# Reading a Nanobody Interface on a Bacterial CULT Domain

How does a small protein hold a surface that is greasy, aromatic and charged all at once? Our target was a CULT domain-containing protein from a Leptospiraceae bacterium, and our binder was a nanobody, a single antibody domain that grips through three loops, CDR1 to CDR3. None of the binding labels here rests on a measured affinity; structures and outcomes alike were computed.

Target sequence: MRLIPLAEQKPGSEYPDAVRELLRSRNTKLRDAEETRELHQKERSEYAPWLVCARCAEPITMPENACSVDGRHRHICTNPQGITFEIGCFTQAPGVQTVGPEIIEHTWFAHYAWRIALCSRCHTHLGWCYTQERSADTDTLTKFAGLILNRLRAGNMPGSFS

Starting binder sequence: QVQLQESGGGLVQAGGSLRLSCAASGSTSGINFMGWYRQAPGKEREFVAGIRKDGSTNYADSVKGRFTISRDNDTVYLQMNSLKPEDTAVYYCAALVIENLLGQDVDEYWGQGTQVTVSS

The predicted pose of the binder on its target:
């Protein structure tokens, strides 16, 4: 399996196309003319882009939550059944709901237990939520989500989130 | 394994009603979620309504207040009222099965679909 190198948490780096396009589009918008700059400051939180469930458009996380774990944002992981996923790491994913207990067996991230993470609306399997078993190191994340990137897409529907 | 059989589709005038059924058979004890999705020609498949193992329900915004999902044992129903031409699609039943939490995956099963056509 080919490991995909991941740059640091920067827009437009080694993210999947949907994530890179979303981050690229936001950066371009932020560098627009003066009038968009004023609108941008007043309405930024209302129009912030989301990564949404590809099947039901439930808001899952924001691109600014992207993070690196084990030196990478993106990981190619294979489960015990031989199914391969490309996941991206996020510090939080408020649109998911977890199922089951924390499990350490077959974890892809040493010292992190996983739980299956489903879309909170339509229950599409979106990935796993990870919790560090017992952290003694303040330089590592205590929690993160590993989200299956081809099950997310960009969403810019400010009014649809209420 | 789980097999899903949809029924209840058809042609109806706008404002009318239809009731879809989806019967699940096979190894159904692991079903965590059952739901309805729809796909209109030239569009992606979209979520319509779902029901969790604990009985709680969710709906797409476009159908909330008009559609009602319910379950009786391993059969799920979608009552569709106040139908609109934009509800025209093939409706698919899906079941999400979590039998082995240690497997780091979730199994999905789909029916063959039932056509719903709403004429104006």
């Amino acid at each position: 399996m080919r490991l995909i190198p991941l740059a640091e948490q920067k827009p437009g780096s080694e993210y999947p196309d949907a994530v890179r396009e979303l981050l690229r589009s936001r950066n371009t918008k932020l560098r627009d003319a003066e009038e968009t700059r004023e609108l941008h400051q007043k309405e930024r939180s209302e129009y912030a882009p989301w990564l949404v469930c590809a099947r039901c458009a439930e808001p899952i996380t924001m691109p600014e939550n992207a993070c690196s774990v084990d030196g990478r944002h993106r990981h190619i992981c294979t489960n015990p059944q031989g199914i391969t996923f490309e996941i991206g790491c996020f510090t939080q994913a408020p649109g998911v709901q977890t199922v089951g207990p924390e499990i350490i067996e077959h974890t892809w991230f040493a010292h992190y237990a996983w739980r299956i993470a489903l879309c909170s609306r339509c229950h599409t399997h979106l990935g796993w939520c990870y919790t560090q078993e017992r952290s003694a190191d303040t330089d590592t994340l205590t929690k993160f989500a590993g989200l299956i990137l081809n099950r997310l897409r960009a969403g810019n529907m400010p009014g649809s989130f209420s | 394994q789980v097999q899903l059989q949809e029924s209840g589709g058809g042609l109806v005038q706008a404002g009318g009603s239809l009731r879809l059924s989806c019967a699940a058979s096979g190894s159904t004890s692991g079903i965590n979620f059952m739901g309805w999705y729809r796909q209109a020609p030239g569009k992606e498949r979209e979520f319509v309504a779902g029901i969790r193992k604990d009985g709680s329900t969710n709906y797409a915004d476009s159908v909330k207040g008009r559609f009602t999902i319910s379950r009786d044992n391993d059969t799920v129903y979608l009552q569709m009222n106040s139908l609109k031409p934009e509800d025209t699609a093939v409706y698919y039943c899906a079941a999400l099965v979590i039998e082995n939490l240690l497997g780091q995956d979730v199994d999905e099963y789909w029916g063959q679909g039932t056509q719903v056509t709403v004429s104006s």

Binder residues are numbered straight along the chain, not by an antibody scheme. The target's site mixes tryptophans (Trp108, Trp114, Trp128), greasy side chains (Val99, Ile103, Ile116), histidines (His106, His123, His125) and two arginines (Arg55, Arg121). A binder must fill the greasy parts while giving the polar groups partners. Each design below was compared with the working design, the best so far.

## 1. V106N

The first substitution put asparagine at binder position 106, in CDR3, and predicted affinity was far lower. The working design stayed as it was. Val106 had packed against the target's Ile116 and His125; Asn106 could not be placed reliably. A likely reason is polarity: asparagine is a poor replacement for a greasy side chain beside an isoleucine.

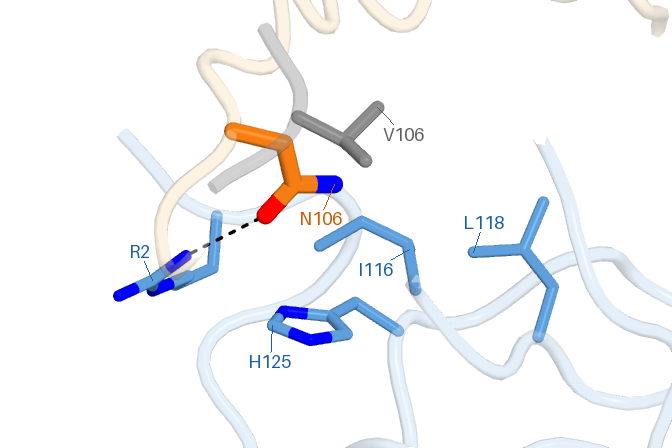
Close-up of V106N, with the old side chain in gray, the new one in orange and the target's Arg2, Ile116, Leu118 and His125 in blue. Only one of the repeated predictions is pictured each time, with dashes for its possible hydrogen bonds; only those that persist from model to model count as bonds in the text.

## 2. F33L + R52A

This design changed CDR1 and CDR2 together, and predicted affinity was lower, so it was set aside. Binder Phe33 had packed on the target's Cys122 and His123; Leu33 kept only His123. Arg52 had packed on His123 and hydrogen-bonded to it and to the backbone of Ser120, whereas Ala52 held nothing steadily. Alanine is probably too short to replace those contacts, but the pair cannot tell us which change mattered more.

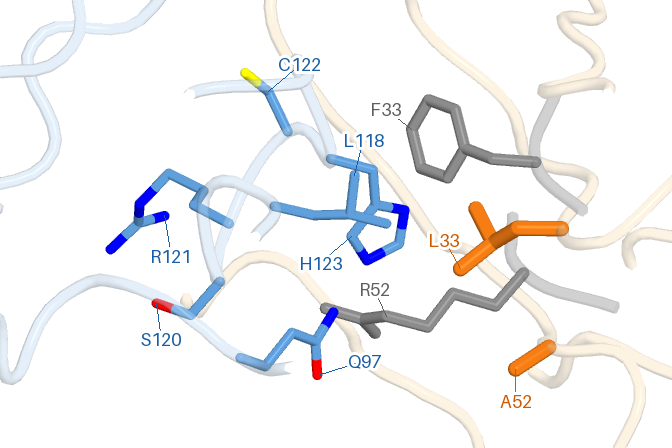
Close-up of F33L + R52A, with the target's Gln97, Leu118, Ser120, Arg121, Cys122 and His123.

## 3. N32L + I98P + G103V

Here one CDR1 and two CDR3 substitutions arrived at once, and the result was a far lower predicted affinity. We kept the working design. In it, Asn32 hydrogen-bonded to the target's His123, Ile98 packed on Val99, and the backbone of Gly103 hydrogen-bonded to Asn79. None of the three new residues had a trustworthy position. Proline stiffens a chain, which may have disturbed CDR3, but no single change can be blamed.

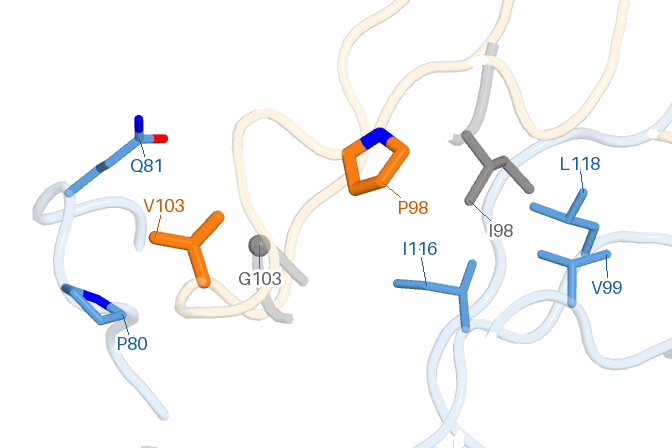
Close-up of G103V and I98P, with the target's Pro80, Gln81, Val99, Ile116 and Leu118.

## 4. Q104N + D105T

Two neighbors in CDR3 changed, and the design was expected to bind less well; it was not carried forward. Binder Gln104 had packed among the target's His106, Trp108, Trp114 and Trp128 and hydrogen-bonded to the backbone of His106. Asn104 kept the two tryptophans at 114 and 128 but lost the rest of that packing and the bond to His106. Asp105 had hydrogen-bonded to His125, while Thr105 made only light contacts. Asparagine is shorter than glutamine, which may explain the reduced reach, though the two effects remain tangled.

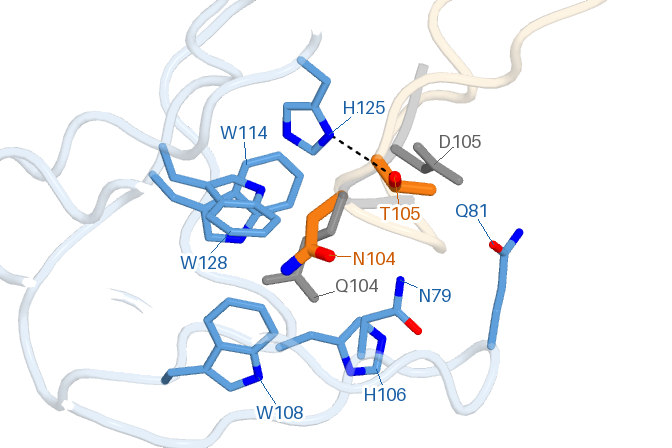
Close-up of Q104N + D105T, with the target's Asn79, Gln81, His106, Trp108, Trp114, His125 and Trp128.

## 5. F33L + G103E

Leucine returned at position 33, now with glutamate at 103, and predicted affinity was far lower. The working design was unchanged. Phe33 had packed on the target's Cys122 and His123, and the backbone of Gly103 had bonded to Asn79. Neither replacement was placed with confidence, so the contacts do not say which one did the damage.

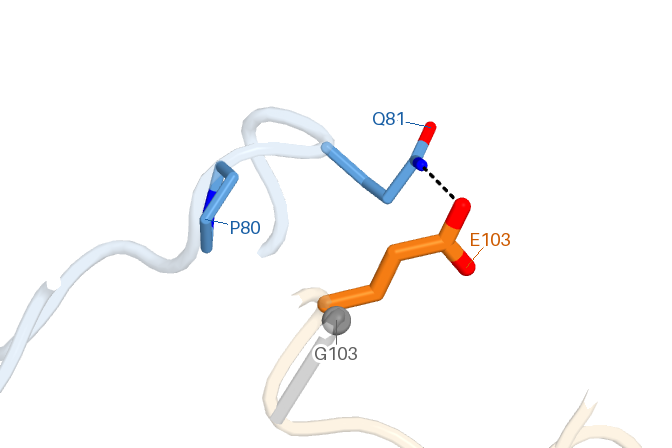
Close-up of G103E, with the target's Pro80 and Gln81.

## 6. R52I

A lone CDR2 substitution left predicted affinity about the same, and the working design stayed in place. Arg52 had hydrogen-bonded to the target's His123 and to the backbone of Ser120; Ile52 gave up both bonds but still packed on His123. Perhaps the greasy contact made up for the lost polar ones.

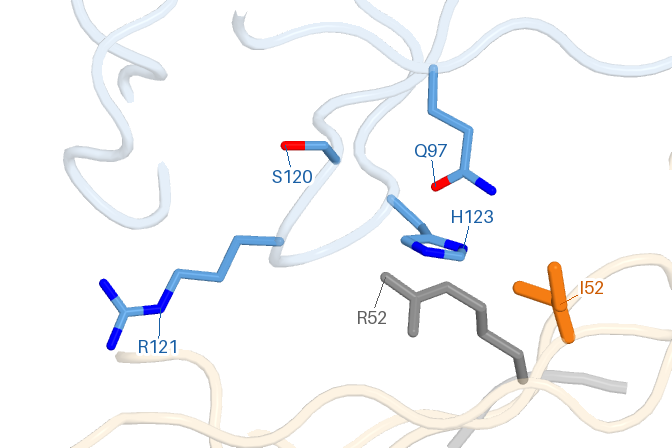
Close-up of R52I, with the target's Gln97, Ser120, Arg121 and His123.

## 7. G103D

Position 103 came up again, this time alone and with aspartate, and predicted affinity was higher. This became the working design. The backbone bond to the target's Asn79 survived, and Asp103 added a hydrogen bond to Gln81 and packed against it. Elsewhere there were losses, including contacts from binder Phe47 to Arg55 and Cys56. The likeliest gain is simple: glycine has no side chain, and aspartate offered a polar one to a polar neighbor.

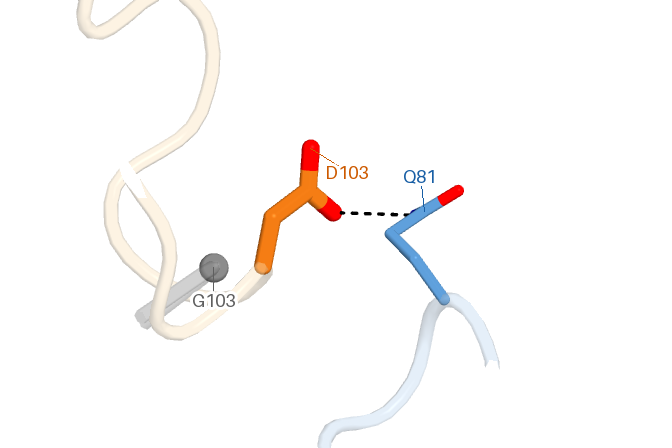
Close-up of G103D, with the target's Gln81.

## 8. L102S + V106F + D107S

Three CDR3 substitutions together gave a far lower predicted affinity, so G103D remained the working design. There, Leu102 packed on the target's Ile103 and Glu105, Val106 on Ile116 and His125, and Asp107 formed a salt bridge with Arg2. None of the replacements settled into a reliable position. Serine cannot carry aspartate's charge, nor is it greasy like leucine, but the shares of blame stay unknown.

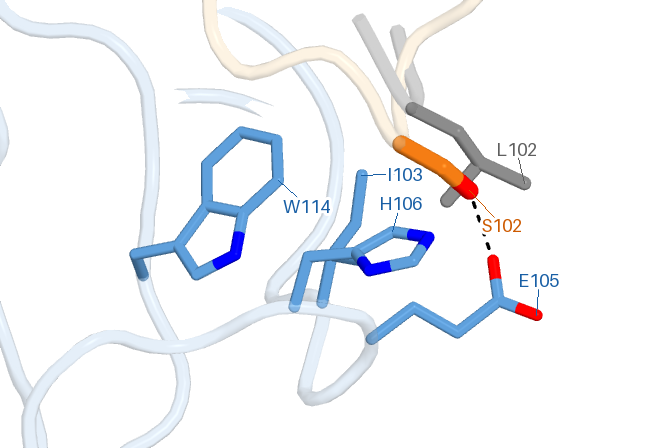
Close-up of L102S, with the target's Ile103, Glu105, His106 and Trp114.

## 9. Y59R

At the end of CDR2, arginine replaced tyrosine, and predicted affinity barely moved. The substitution was not adopted. Tyr59 had touched the target through its backbone, in a hydrogen bond to Arg121; Arg59 had no steady contact. Since the tyrosine side chain itself had no listed role at the interface, its removal probably cost little.

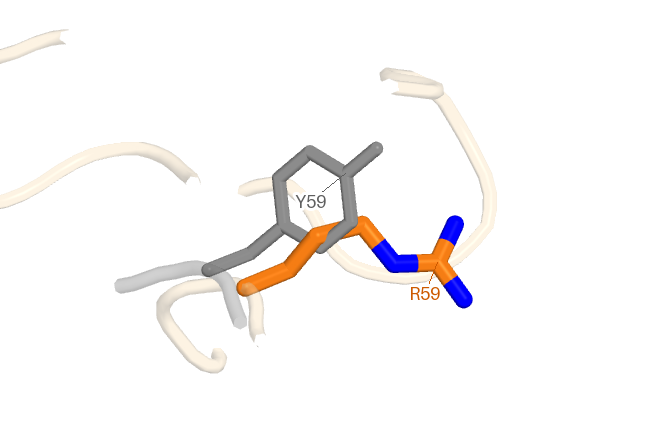
Close-up of Y59R; no target residue is close enough to be drawn.

## 10. Q104G

Glycine at position 104, tested alone, was expected to hurt binding, and the working design held. Gln104 had packed on the target's Pro80, His106, Trp108, Trp114 and Trp128. Gly104 kept none of that packing, only a backbone hydrogen bond to Trp128. The natural inference is that a residue without a side chain leaves this aromatic patch uncovered.

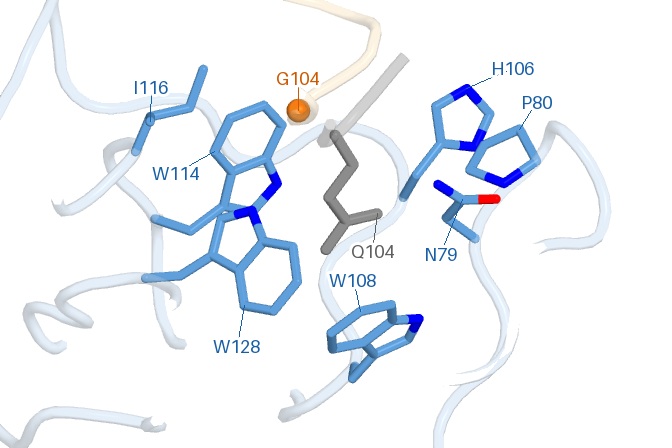
Close-up of Q104G, with the target's Asn79, Pro80, His106, Trp108, Trp114, Ile116 and Trp128.

## 11. F33M

Methionine took the place of phenylalanine in CDR1, and predicted affinity was lower; the design was dropped. Phe33 had packed on the target's Cys122 and His123, and Met33 kept just His123. One lost contact is thin evidence, so the cause stays open.

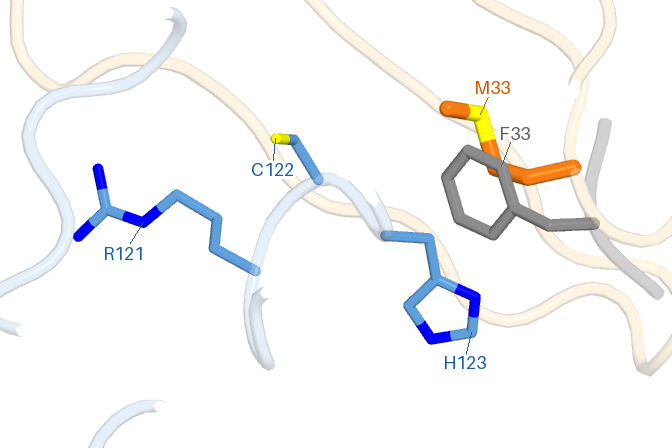
Close-up of F33M, with the target's Arg121, Cys122 and His123.

## 12. L101I

Leucine became isoleucine in CDR3, and predicted affinity was higher, making this the working design. Leu101 had only grazed the target's Pro101, Ile103, Trp114 and Ile116. Ile101 packed firmly on Ile103 and Trp114. The two side chains are equally large and similarly greasy, so the difference probably lies in shape.

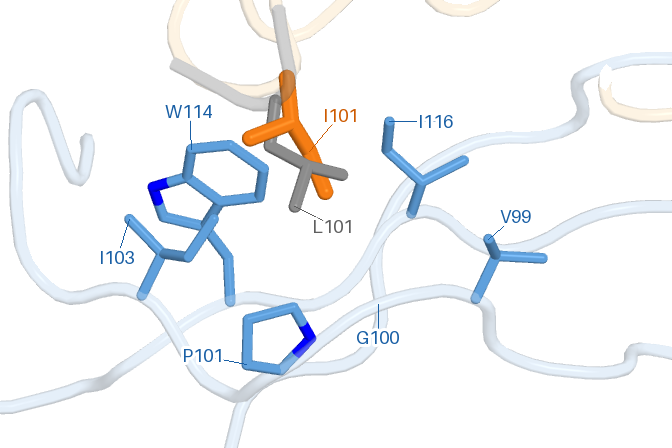
Close-up of L101I, with the target's Val99, Gly100, Pro101, Ile103, Trp114 and Ile116.

## 13. N32E + L96Y

One substitution in CDR1 and one in CDR3 together raised predicted affinity, and the pair was carried forward. Asn32 had made light contacts with the target's Val99, Leu118 and His123; Glu32 lightly touched only His123. Leu96 had packed on His123, while Tyr96 packed on His123 and Thr124 and hydrogen-bonded to Arg55. Tyrosine is both aromatic and polar, which suits that mixed corner. The new contacts point to Tyr96, but the two changes were never separated.

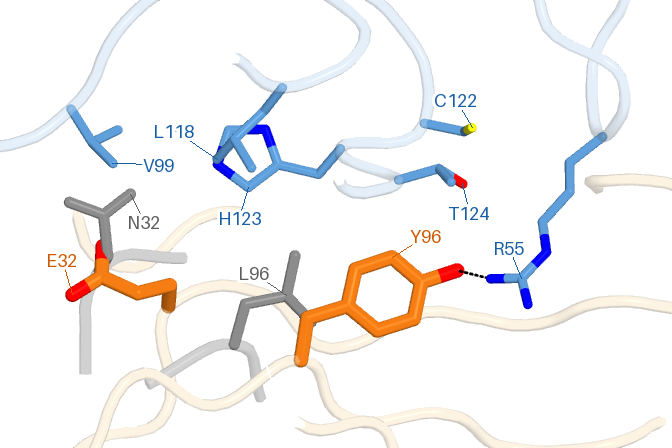
Close-up of L96Y + N32E, with the target's Arg55, Val99, Leu118, Cys122, His123 and Thr124.

## 14. N58L + I101F + D105I

This trio, one in CDR2 and two in CDR3, sent predicted affinity far lower, and the working design stayed. Asn58 had packed on the target's Arg121 and hydrogen-bonded to its backbone, Ile101 had packed on Ile103, and Asp105 had hydrogen-bonded to Asn79. No replacement was confidently placed. Leucine and isoleucine cannot form side-chain hydrogen bonds, a plausible part of the loss, though not a proven one.

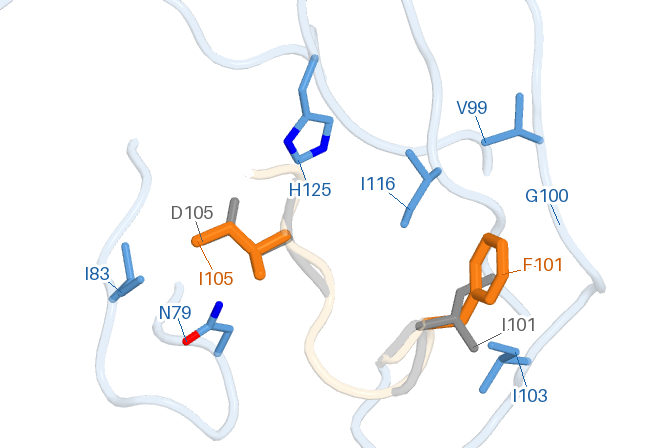
Close-up of I101F and D105I, with the target's Asn79, Ile83, Val99, Gly100, Ile103, Ile116 and His125.

## 15. V106I

Isoleucine at position 106 lowered predicted affinity, so valine was retained. The contacts do not explain this: Ile106 still packed on the target's Ile116 and His125, and reached Leu118 as well. Binder Asp105 even gained a hydrogen bond to His125. The slightly larger side chain may be crowded there, but that is only a guess.

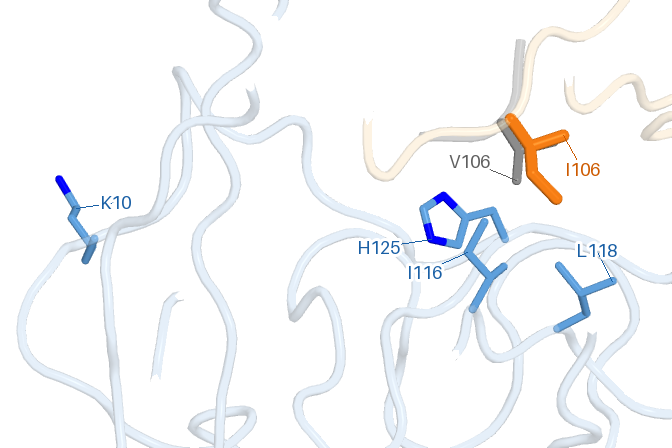
Close-up of V106I, with the target's Lys10, Ile116, Leu118 and His125.

## 16. V106S

With serine at the same position, predicted affinity was far lower, and the working design was kept. Val106 had packed on the target's Ile116 and His125; Ser106 only brushed His125. New contacts elsewhere, such as Ile98 on Val99, did not make up for it. Serine is small and polar, a likely poor match for Ile116.

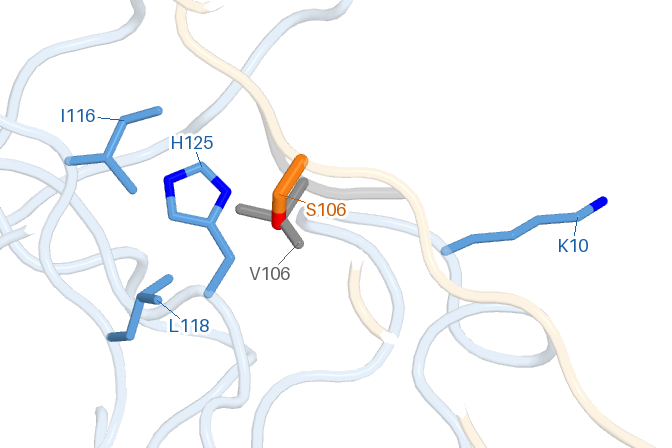
Close-up of V106S, with the target's Lys10, Ile116, Leu118 and His125.

## 17. L102Y

Tyrosine for leucine in CDR3 made almost no difference to predicted affinity, and the working design did not change. Leu102 had packed on the target's Ile103; Tyr102 did too, and added Glu105. Its ring probably supplied enough greasy surface to stand in for leucine.

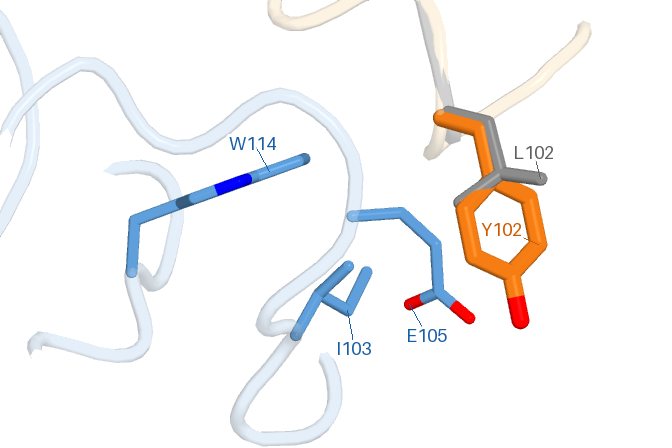
Close-up of L102Y, with the target's Ile103, Glu105 and Trp114.

## 18. F33A + N58S + D105N

One substitution in each CDR made up this design, and predicted affinity was higher, so it became the working design. Ala33 kept the target's His123 but lost Cys122. Ser58 kept both the packing on Arg121 and the hydrogen bond to its backbone. Asn105 bonded to Gln81, where Asp105 had bonded to Asn79. Glu32 and Ile98 now packed on Val99, while binder Asp61 lost its salt bridge with Arg121. The contacts do not show which substitution helped.

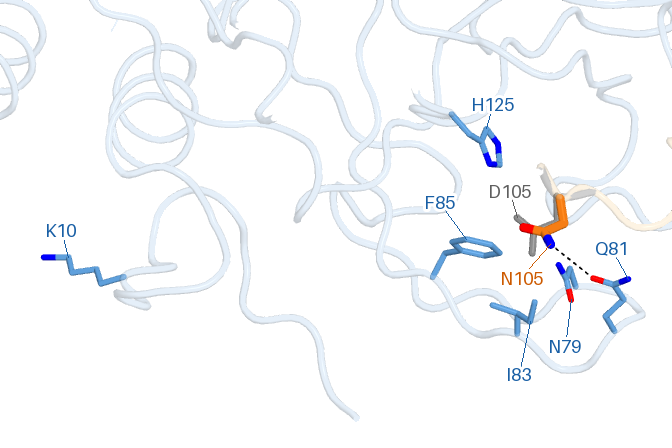
Close-up of D105N, with the target's Lys10, Asn79, Gln81, Ile83, Phe85 and His125.

## The final design

That last design was the overall best, with predicted affinity far higher than the starting design's. It carried N32E, F33A, N58S, L96Y, L101I, G103D and D105N.

Final binder sequence: QVQLQESGGGLVQAGGSLRLSCAASGSTSGIEAMGWYRQAPGKEREFVAGIRKDGSTSYADSVKGRFTISRDNDTVYLQMNSLKPEDTAVYYCAAYVIENILDQNVDEYWGQGTQVTVSS

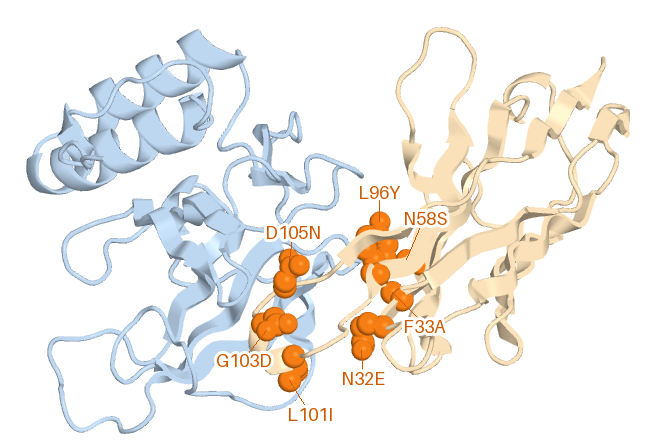
The whole final complex, with the target in pale blue, the binder in pale orange and the side chains that differ from the start as orange spheres.

## What this target wants from a binder

The predictions favor a CDR3 that is greasy and polar by turns. Position 106 wants valine, against the target's Ile116 and His125: serine and asparagine were far worse, and isoleucine was worse too. Position 104 wants glutamine among the tryptophans; glycine hurt, and asparagine did so in a pair. Position 101 favored isoleucine over leucine, while 102 accepted leucine or tyrosine beside Ile103.

Polar partners matter as well. Aspartate at 103 helped by itself, apparently through Gln81. At 105, asparagine belonged to a successful trio, while threonine and isoleucine appeared only in losing combinations. Tyrosine at 96, near Arg55 and His123, looks promising but was tested only alongside N32E. At 58, asparagine and serine both bonded to the backbone of Arg121; leucine was in a design that failed badly.

Some positions leave doubt. Position 52 tolerated isoleucine, and 59 tolerated arginine. At 33, methionine hurt alone and leucine sat in two losing pairs, yet alanine was part of the best design, so no simple rule holds.

What to avoid, then, is a small or polar side chain at 106, or a missing one at 104. Be wary, too, of changing several CDR3 contacts at once: such designs often fell far, and they teach little about which residue was at fault.